# Changing a nanobody against a bacterial SH3 protein

The target is an SH3 domain-containing protein from Photobacterium ganghwense.

Target sequence, possibly one domain of the protein: MKLYKVTRQHRSEYPHPIHFAKGATLFVGEEYQGQEEWHNWFYCRTEDGAAGWVPEQIFKRITNDTAIALKSYTARELNVDEGDTLYGSTRMNGWIWCEFPNCSNKVETSGWVPIDNLTDACTLTQC

Starting nanobody, numbered sequentially rather than by an antibody scheme: EVQLVESGGGLVQAGGSLRLSCAASGSSLWRFPMGWYRQAPGKQRVVVASIGYDGYIDYSNSVKGRFTISRDNAKNTVYLQMNSLKPEDTAVYYCWLKLFRNFKYWGQGTQVTVSS

Predicted starting complex, target first:
Amino acid sequence: MKLYKVTRQHRSEYPHPIHFAKGATLFVGEEYQGQEEWHNWFYCRTEDGAAGWVPEQIFKRITNDTAIALKSYTARELNVDEGDTLYGSTRMNGWIWCEFPNCSNKVETSGWVPIDNLTDACTLTQC
Amino acid sequence: EVQLVESGGGLVQAGGSLRLSCAASGSSLWRFPMGWYRQAPGKQRVVVASIGYDGYIDYSNSVKGRFTISRDNAKNTVYLQMNSLKPEDTAVYYCWLKLFRNFKYWGQGTQVTVSS
Repeated sequence: MKLYKVTRQHRSEYPHPIHFAKGATLFVGEEYQGQEEWHNWFYCRTEDGAAGWVPEQIFKRITNDTAIALKSYTARELNVDEGDTLYGSTRMNGWIWCEFPNCSNKVETSGWVPIDNLTDACTLTQC
Repeated sequence: EVQLVESGGGLVQAGGSLRLSCAASGSSLWRFPMGWYRQAPGKQRVVVASIGYDGYIDYSNSVKGRFTISRDNAKNTVYLQMNSLKPEDTAVYYCWLKLFRNFKYWGQGTQVTVSS
């Protein structure tokens, strides 16, 4: 886990991202085949009806059309302002999973933030 | 590559209506969210409405009940029906399409001007 400083604000533009817990049943649709060479992403749907693109490494197929989530996953993005300090952990496809250090007062306290909006912070600060 | 082309903007009197269209072209405009944002003179860009491929819709509070977003997936086109327009709706309206977490496509914008 590493400390980051936000250098430019970020705002989510799609408020209803797919999310699910480890072990959830997924209905797996088509693979993305766009020219951007983003292979191994599949359009999935959860049992409660949420839908979105999911990397293949997140799930294990049971049938051609169904799978079990190997990991908890969400496409949720975190709204951040310039100057915010965040803990960052997993990097994926140009984004970092981040958390606010003091999360009790925010509606959303964690989510993906673009790497380009962040810089390394050298200060180790306890939450 | 994806291109977005907005149309339907213009000058309208308060209380009037406009319908914006945004045609997306290119390969693989697949199951990604699309939407509109606007930028008024001297202000920051704000999201107006969004629509998922499967029809899930969200609006900003300032336009709920007056604006309607819809989507024709076969034509890769998103529409914004704007009714009961107010002078504060004056802005450049931009269509967007959000691919994965790193890429967004934007149109050139279409001007909407609401006179009193």

All structures and binding outcomes here come from computation, and none has been measured.

## CDR1 and CDR3

How does the starting design fare with Phe32Leu in CDR1 and Lys98Arg in CDR3?

The mutant ranks better and becomes the baseline. The starting design cannot be placed reliably on the target, but this one can. Binder Arg98 lies against target Glu13 and Tyr14 and forms salt bridges with Glu13 and Glu77, while binder Leu32 only grazes target Tyr14 and Trp53. Arginine's broad charged group plausibly suits the paired acids, though neither change is tested alone.

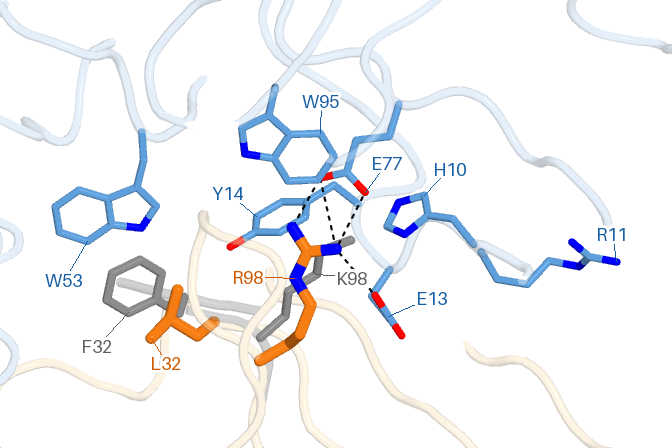
Lys98Arg and Phe32Leu near target Glu13, Tyr14, Trp53 and Glu77, with old side chains gray, new ones orange and target residues blue. The close-ups each come from a single predicted structure, whose polar contacts are dashed; the description keeps to bonds found in a majority of the models.

What follows from Arg98Lys and Arg101Gly, both in CDR3?

This mutant is a poorer predicted binder, so the baseline stays. In the baseline, binder Arg98 bridges the two target acids, and Arg101 rests on target Trp38 and hydrogen-bonds to the Asn93 backbone. The mutant has no dependable placement, and either change could be responsible.

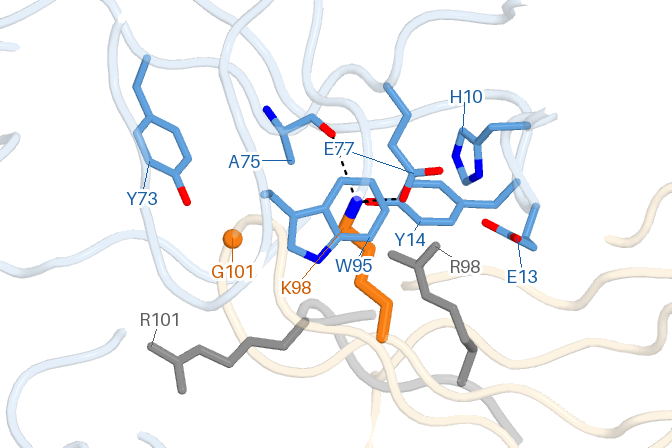
Arg98Lys and Arg101Gly, with target Glu13, Tyr14, Glu77 and Trp95.

Where does Pro33Arg in CDR1, together with Leu99Trp in CDR3, leave the design?

It comes out far behind in the prediction and is dropped. Baseline Pro33 sits against target Tyr14, and Leu99 against target Tyr32, Glu36 and Trp38. Both replacements are much larger and may crowd these surfaces, but the modelled complex is too uncertain to show this.

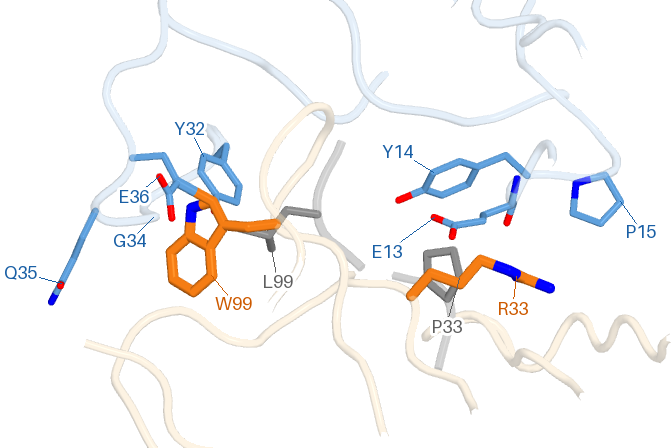
Pro33Arg and Leu99Trp, with target Glu13, Tyr14, Tyr32 and Glu36.

How do Leu29Met and Pro33Thr in CDR1 compare with the baseline?

The pair ranks lower and is not kept. Binder Leu29 touches target Tyr32 in the baseline, and Pro33 touches target Tyr14, whereas the mutant finds no clear position. Both mutants that replace the proline fall behind, suggesting that its rigid ring is useful, although each carries a second change.

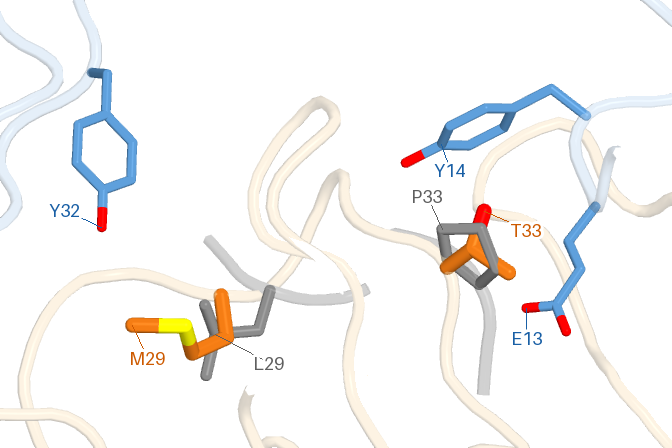
Leu29Met and Pro33Thr, with target Glu13, Tyr14 and Tyr32.

What is the effect of Arg98Leu and Phe103Tyr in CDR3?

The mutant is predicted to bind far more weakly, and the baseline stands. Leucine cannot make Arg98's salt bridges to target Glu13 and Glu77, and tyrosine adds a hydroxyl to a ring that had rested on target Trp38. The lost charge is a plausible cause, but there is no reliable complex to inspect.

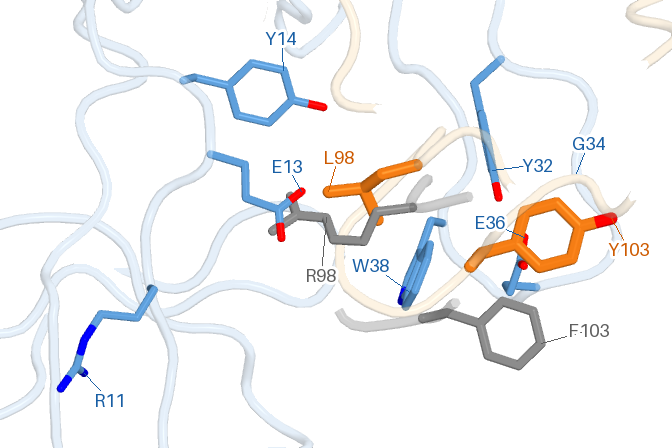
Arg98Leu and Phe103Tyr, with target Glu13, Tyr14 and Trp38.

## The loops around target Tyr32, Trp38 and Trp53

What happens with Leu29Ser in CDR1 and Asp54Glu in CDR2?

This mutant ranks far higher and becomes the baseline. Where Leu29 touched only target Tyr32, Ser29 meets target Tyr32 and Trp53 and hydrogen-bonds to the Gln33 backbone through both its side chain and its backbone. Asp54 merely brushed target His16, whereas the longer Glu54 hydrogen-bonds to target Tyr43, pairs with Arg45 and touches Ala51. Both changes add polar interactions, so either may explain the gain.

Elsewhere, binder Leu32, Tyr37 and Val47 gain contacts with target Trp53, Glu13 and Arg11 respectively, while binder Arg98 leaves target Tyr14.

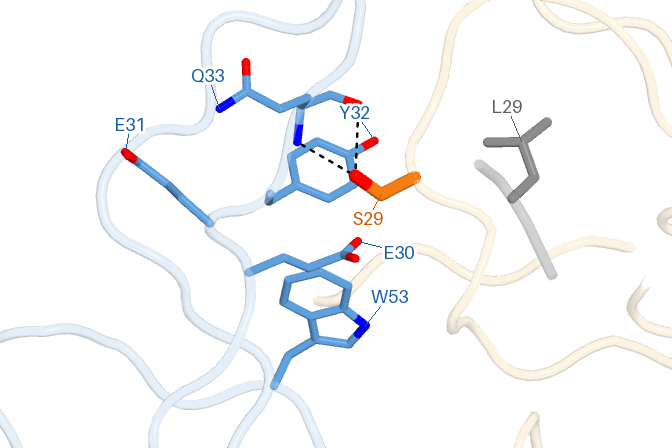
Leu29Ser near target Tyr32, Gln33 and Trp53, with the old binder laid onto the new pose.

How does Ser29Phe in CDR1 do on its own?

It gives a far poorer predicted binder, so serine stays. The mutant cannot be positioned with confidence. Phenylalanine lacks the hydroxyl that bonds to the backbone of target Gln33, and its ring probably prevents the two backbones from approaching closely.

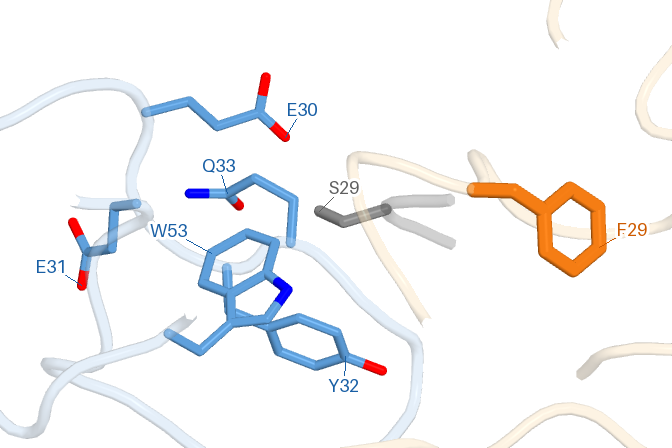
Ser29Phe near target Tyr32, Gln33 and Trp53, with the mutant laid onto the earlier design's pose.

What do Ser28Ile in CDR1 and Arg101Ser in CDR3 do together?

The ranking is about the same, and the baseline is retained. Binder Ile28 settles against target Tyr32, which serine only skimmed. Ser101 keeps arginine's contact with target Trp38 but not with Asn93, and binder Val47 leaves target Arg11. Both positions may be tolerant, or the effects may cancel.

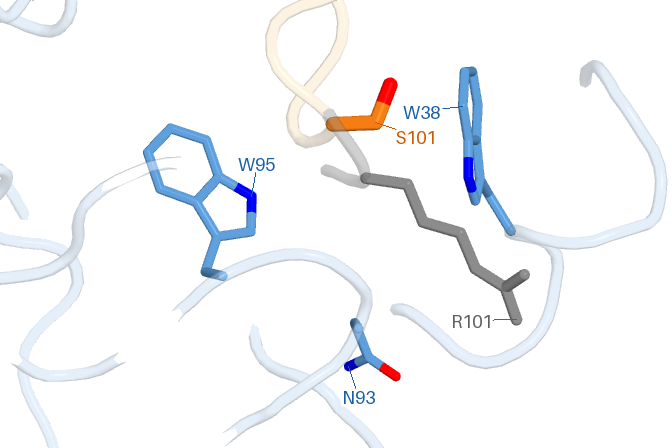
Arg101Ser, with target Trp38, Asn93 and Trp95.

How does the design respond to Phe100Ile in CDR3?

It is predicted to bind more tightly, and this mutant becomes the baseline. Binder Phe100 lay among target Tyr32, Trp38, Trp41 and Trp53. Isoleucine keeps all but Trp38 here, and its backbone now hydrogen-bonds to target Tyr32 and Trp95. A smaller hydrophobic side chain apparently lets the loop seat better among these aromatics.

Binder Leu32, Pro33 and Arg98 also gain contacts with target Tyr32, Glu13 and Tyr14 respectively, while binder Tyr37, Val47 and Ser50 lose contacts.

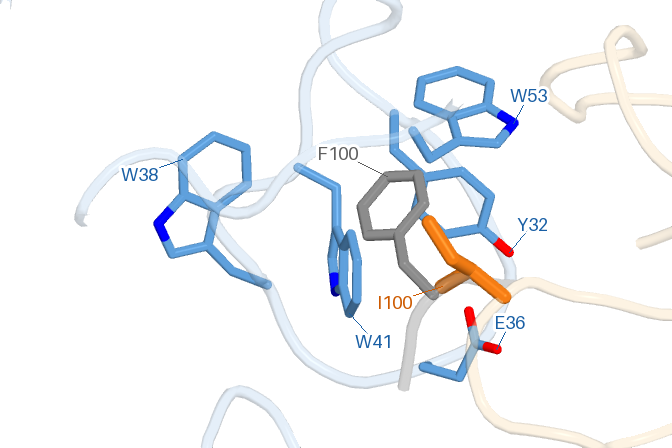
Phe100Ile, with target Tyr32, Trp38, Trp41 and Trp53.

Where do Ser28Ile and Leu32Tyr, both in CDR1, place the design?

It ranks worse, and neither change is kept. Binder Leu32 had rested on target Tyr32 and Trp53, but the tyrosine only grazes target Tyr14. Ile28 makes no lasting contact, and binder Ser29 loses its aromatic contacts and its side-chain bond to target Gln33. Since Ser28Ile appeared earlier in a neutral mutant, the larger ring at position 32 is the likelier cause.

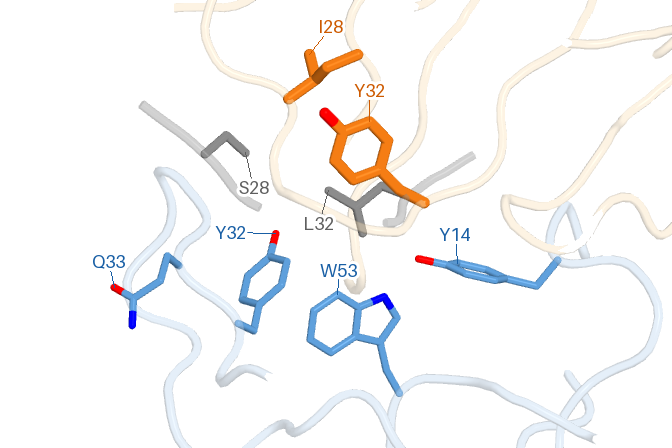
Leu32Tyr and Ser28Ile, with target Tyr14, Tyr32, Gln33 and Trp53.

What comes of Ser27Ile and Ser29Leu in the same loop?

The mutant ranks far lower and is set aside. Binder position 27 has no stable contact before or after. Ser29, which in this baseline also hydrogen-bonds to target Glu30, gives way to a leucine that holds none of its contacts. As with Ser29Phe, this points to a site suited to a small polar residue.

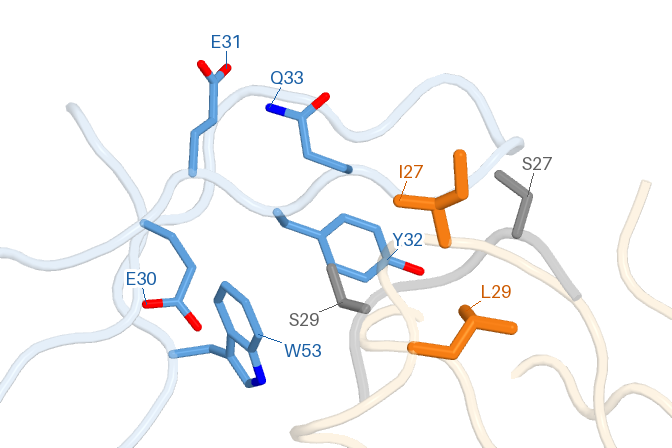
Ser29Leu and Ser27Ile, with target Glu30, Tyr32, Gln33 and Trp53.

## CDR3 beside target Trp38 and Trp95

What does Arg101Thr in CDR3 do alone?

It comes out roughly level in the prediction, so the baseline keeps arginine. Threonine touches target Trp38 where arginine touched Glu36 and Gly94, and binder Asn102 no longer lies against target His10. Together with the earlier serine mutant, this suggests that position 101 needs neither length nor positive charge.

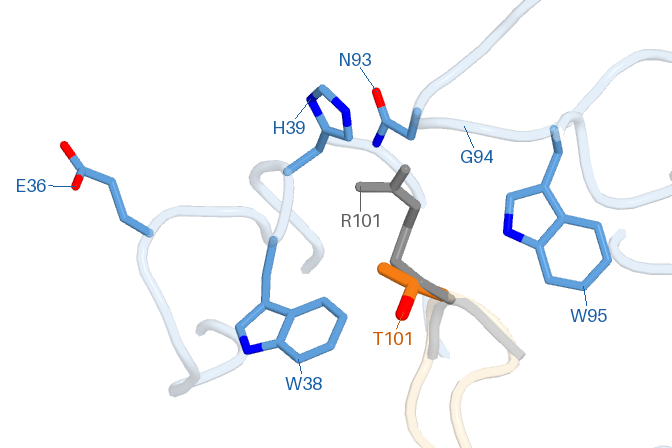
Arg101Thr, with target Glu36, Trp38, Gly94 and Trp95.

How do the neighbouring changes Leu99Thr and Asn102Ser fare?

They give a better predicted binder, which becomes the baseline. Binder position 99 trades target Glu36 for Trp38. Ser102 stays against target Trp95 but gives up asparagine's contacts with His10 and Pro114, including a hydrogen bond to His10. The contacts do not clearly explain the gain, and neither change can be credited alone.

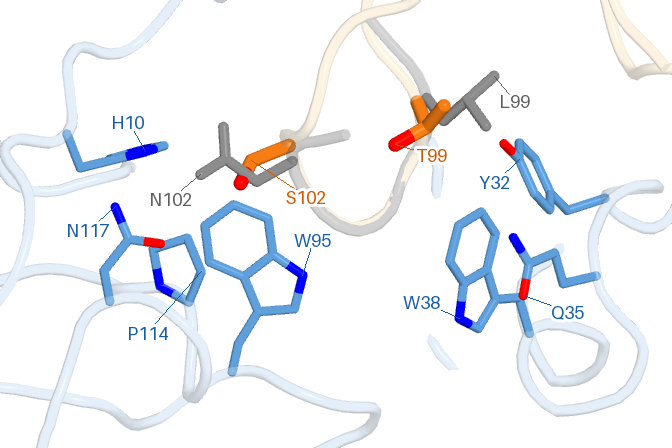
Leu99Thr and Asn102Ser, with target His10, Trp38, Trp95 and Pro114.

## The loops near target His16, Glu30 and Tyr43

What is the outcome of Tyr53Arg and Tyr56Glu in CDR2?

The mutant falls far behind in the prediction and is dropped. Binder Arg53 lies against target Tyr43, which tyrosine scarcely reached, and Glu56 keeps the contacts with target Pro15 and His16, so the local contacts explain little. However, binder Ser29 loses its hydrogen bonds to target Glu30 and Gln33, suggesting that changes in CDR2 can unseat CDR1.

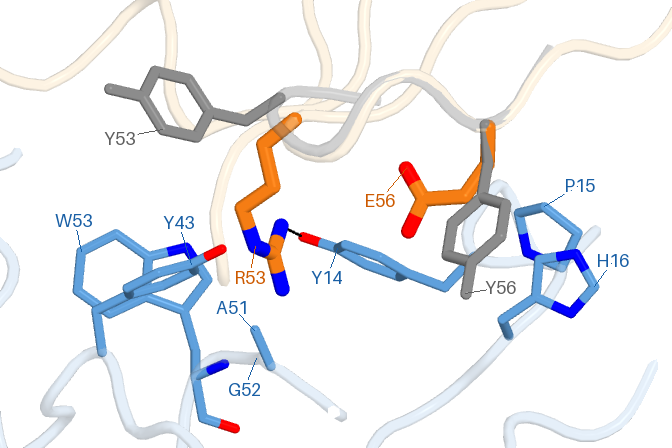
Tyr53Arg and Tyr56Glu, with target Pro15, His16 and Tyr43.

How does Arg31Glu in CDR1 do when paired with Ser102Gly in CDR3?

Predicted binding is far weaker, and the baseline stays. Binder Glu31 keeps arginine's contacts with target Tyr43 and Trp53 but loses the salt bridge to Glu30, which it may repel. Gly102 only brushes target Trp95 and Pro114. Binder Ser29 loses some of its hydrogen bonds and Leu32 leaves target Trp53, and new contacts from binder Glu1, Ser28 and Tyr53 do not compensate.

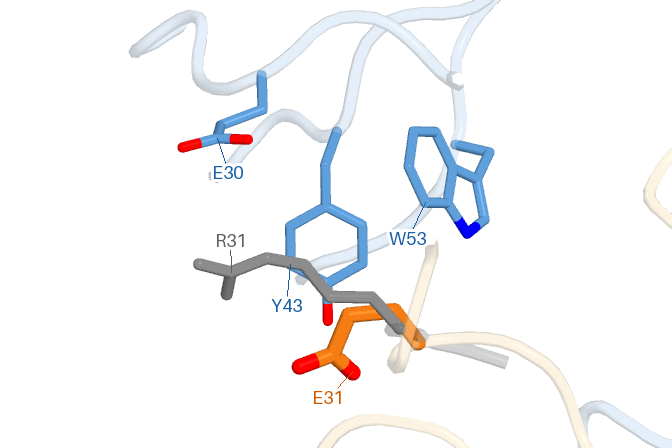
Arg31Glu, with target Glu30, Tyr43 and Trp53.

What about Ser29His alone in CDR1?

It ranks lower, and serine is retained. Histidine still touches target Tyr32 but loses Trp53 and the hydrogen bonds to Glu30 and Gln33, while binder Phe103 leaves target Trp38. Polarity alone seems insufficient here. Every alternative tried is larger than serine, so size probably matters too.

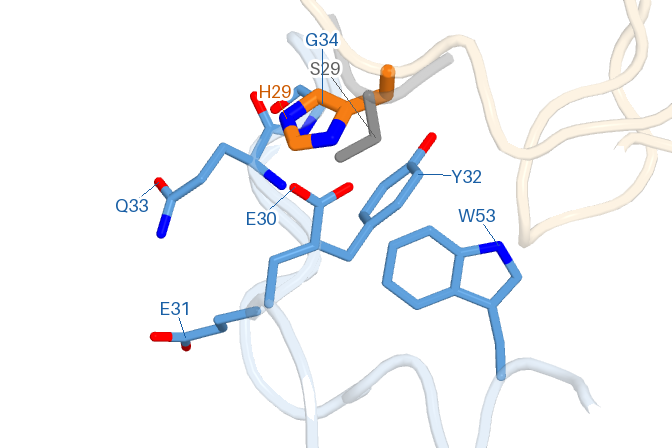
Ser29His, with target Glu30, Tyr32, Gln33 and Trp53.

How do Tyr56Leu in CDR2 and Thr99Ile in CDR3 compare with the baseline?

The result is a far poorer predicted binder and is not carried forward. Binder Leu56 keeps target His16 but loses Pro15, and position 99 shifts from target Trp38 to Glu36. Although binder Ser102 gains target Pro114, Ile100 loses its backbone bonds to target Tyr32 and Trp95, and Ser29 its bond to target Glu30. Either change might disturb how the loops sit.

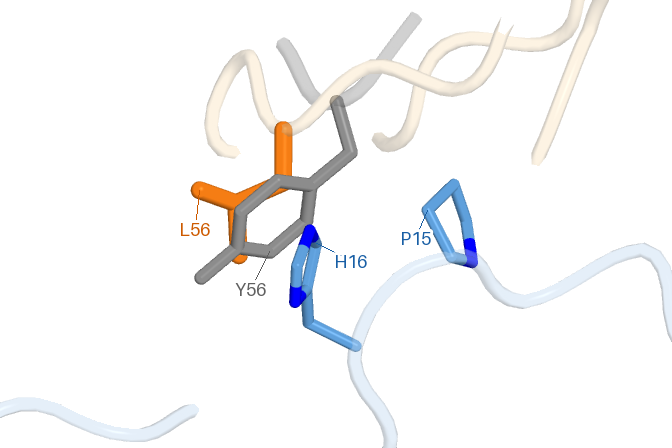
Tyr56Leu, with target Pro15 and His16.

What results from Arg31Glu in CDR1 with Thr99Val in CDR3?

This mutant ranks far worse, leaving the baseline in place. No trustworthy complex emerges. Glutamate cannot replace Arg31's salt bridge to target Glu30, and valine swaps threonine's hydroxyl for a methyl beside target Trp38. Both mutants carrying Arg31Glu drop steeply, which implicates the charge reversal without isolating it.

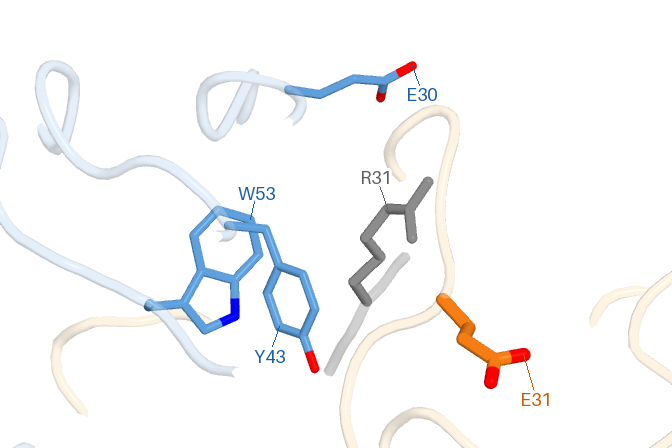
Arg31Glu, shown with target Glu30, Tyr43 and Trp53.

## The whole interface

The best design overall is the baseline established by Leu99Thr and Asn102Ser, which also carries Leu29Ser, Phe32Leu, Asp54Glu, Lys98Arg and Phe100Ile. It ranks far above the starting design, and its interface is predicted with confidence.

Final sequence: EVQLVESGGGLVQAGGSLRLSCAASGSSSWRLPMGWYRQAPGKQRVVVASIGYEGYIDYSNSVKGRFTISRDNAKNTVYLQMNSLKPEDTAVYYCWLRTIRSFKYWGQGTQVTVSS

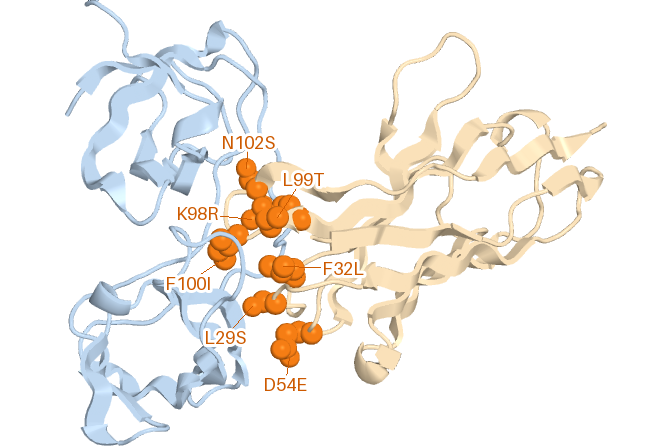
The final complex, with the target pale blue, the binder pale orange and side chains that differ from the start as orange spheres.

Against the target's aromatic patch of Tyr32, Trp38, Trp41 and Trp53, the predictions favor modestly sized side chains that leave room for backbone hydrogen bonds. Single changes give the firmest evidence: serine at binder position 29, bonding to target Glu30 and Gln33, and isoleucine over phenylalanine at position 100. Paired changes support binder Leu32, Thr99 and Ser102.

Around that patch, they favor complementary charges: binder Arg98 against target Glu13 and Glu77, Arg31 against target Glu30, and Glu54 against target Arg45. They also favor keeping the rings of binder Pro33, on target Tyr14, and binder Tyr56, on target Pro15 and His16. All of these preferences rest on paired changes. Binder position 101 is more forgiving, accepting threonine and apparently serine.

The predictions argue most directly against a large side chain at binder position 29 and, less certainly, against an aromatic at 32, an acid at 31, a purely hydrophobic residue at 99 or the loss of arginine at 98.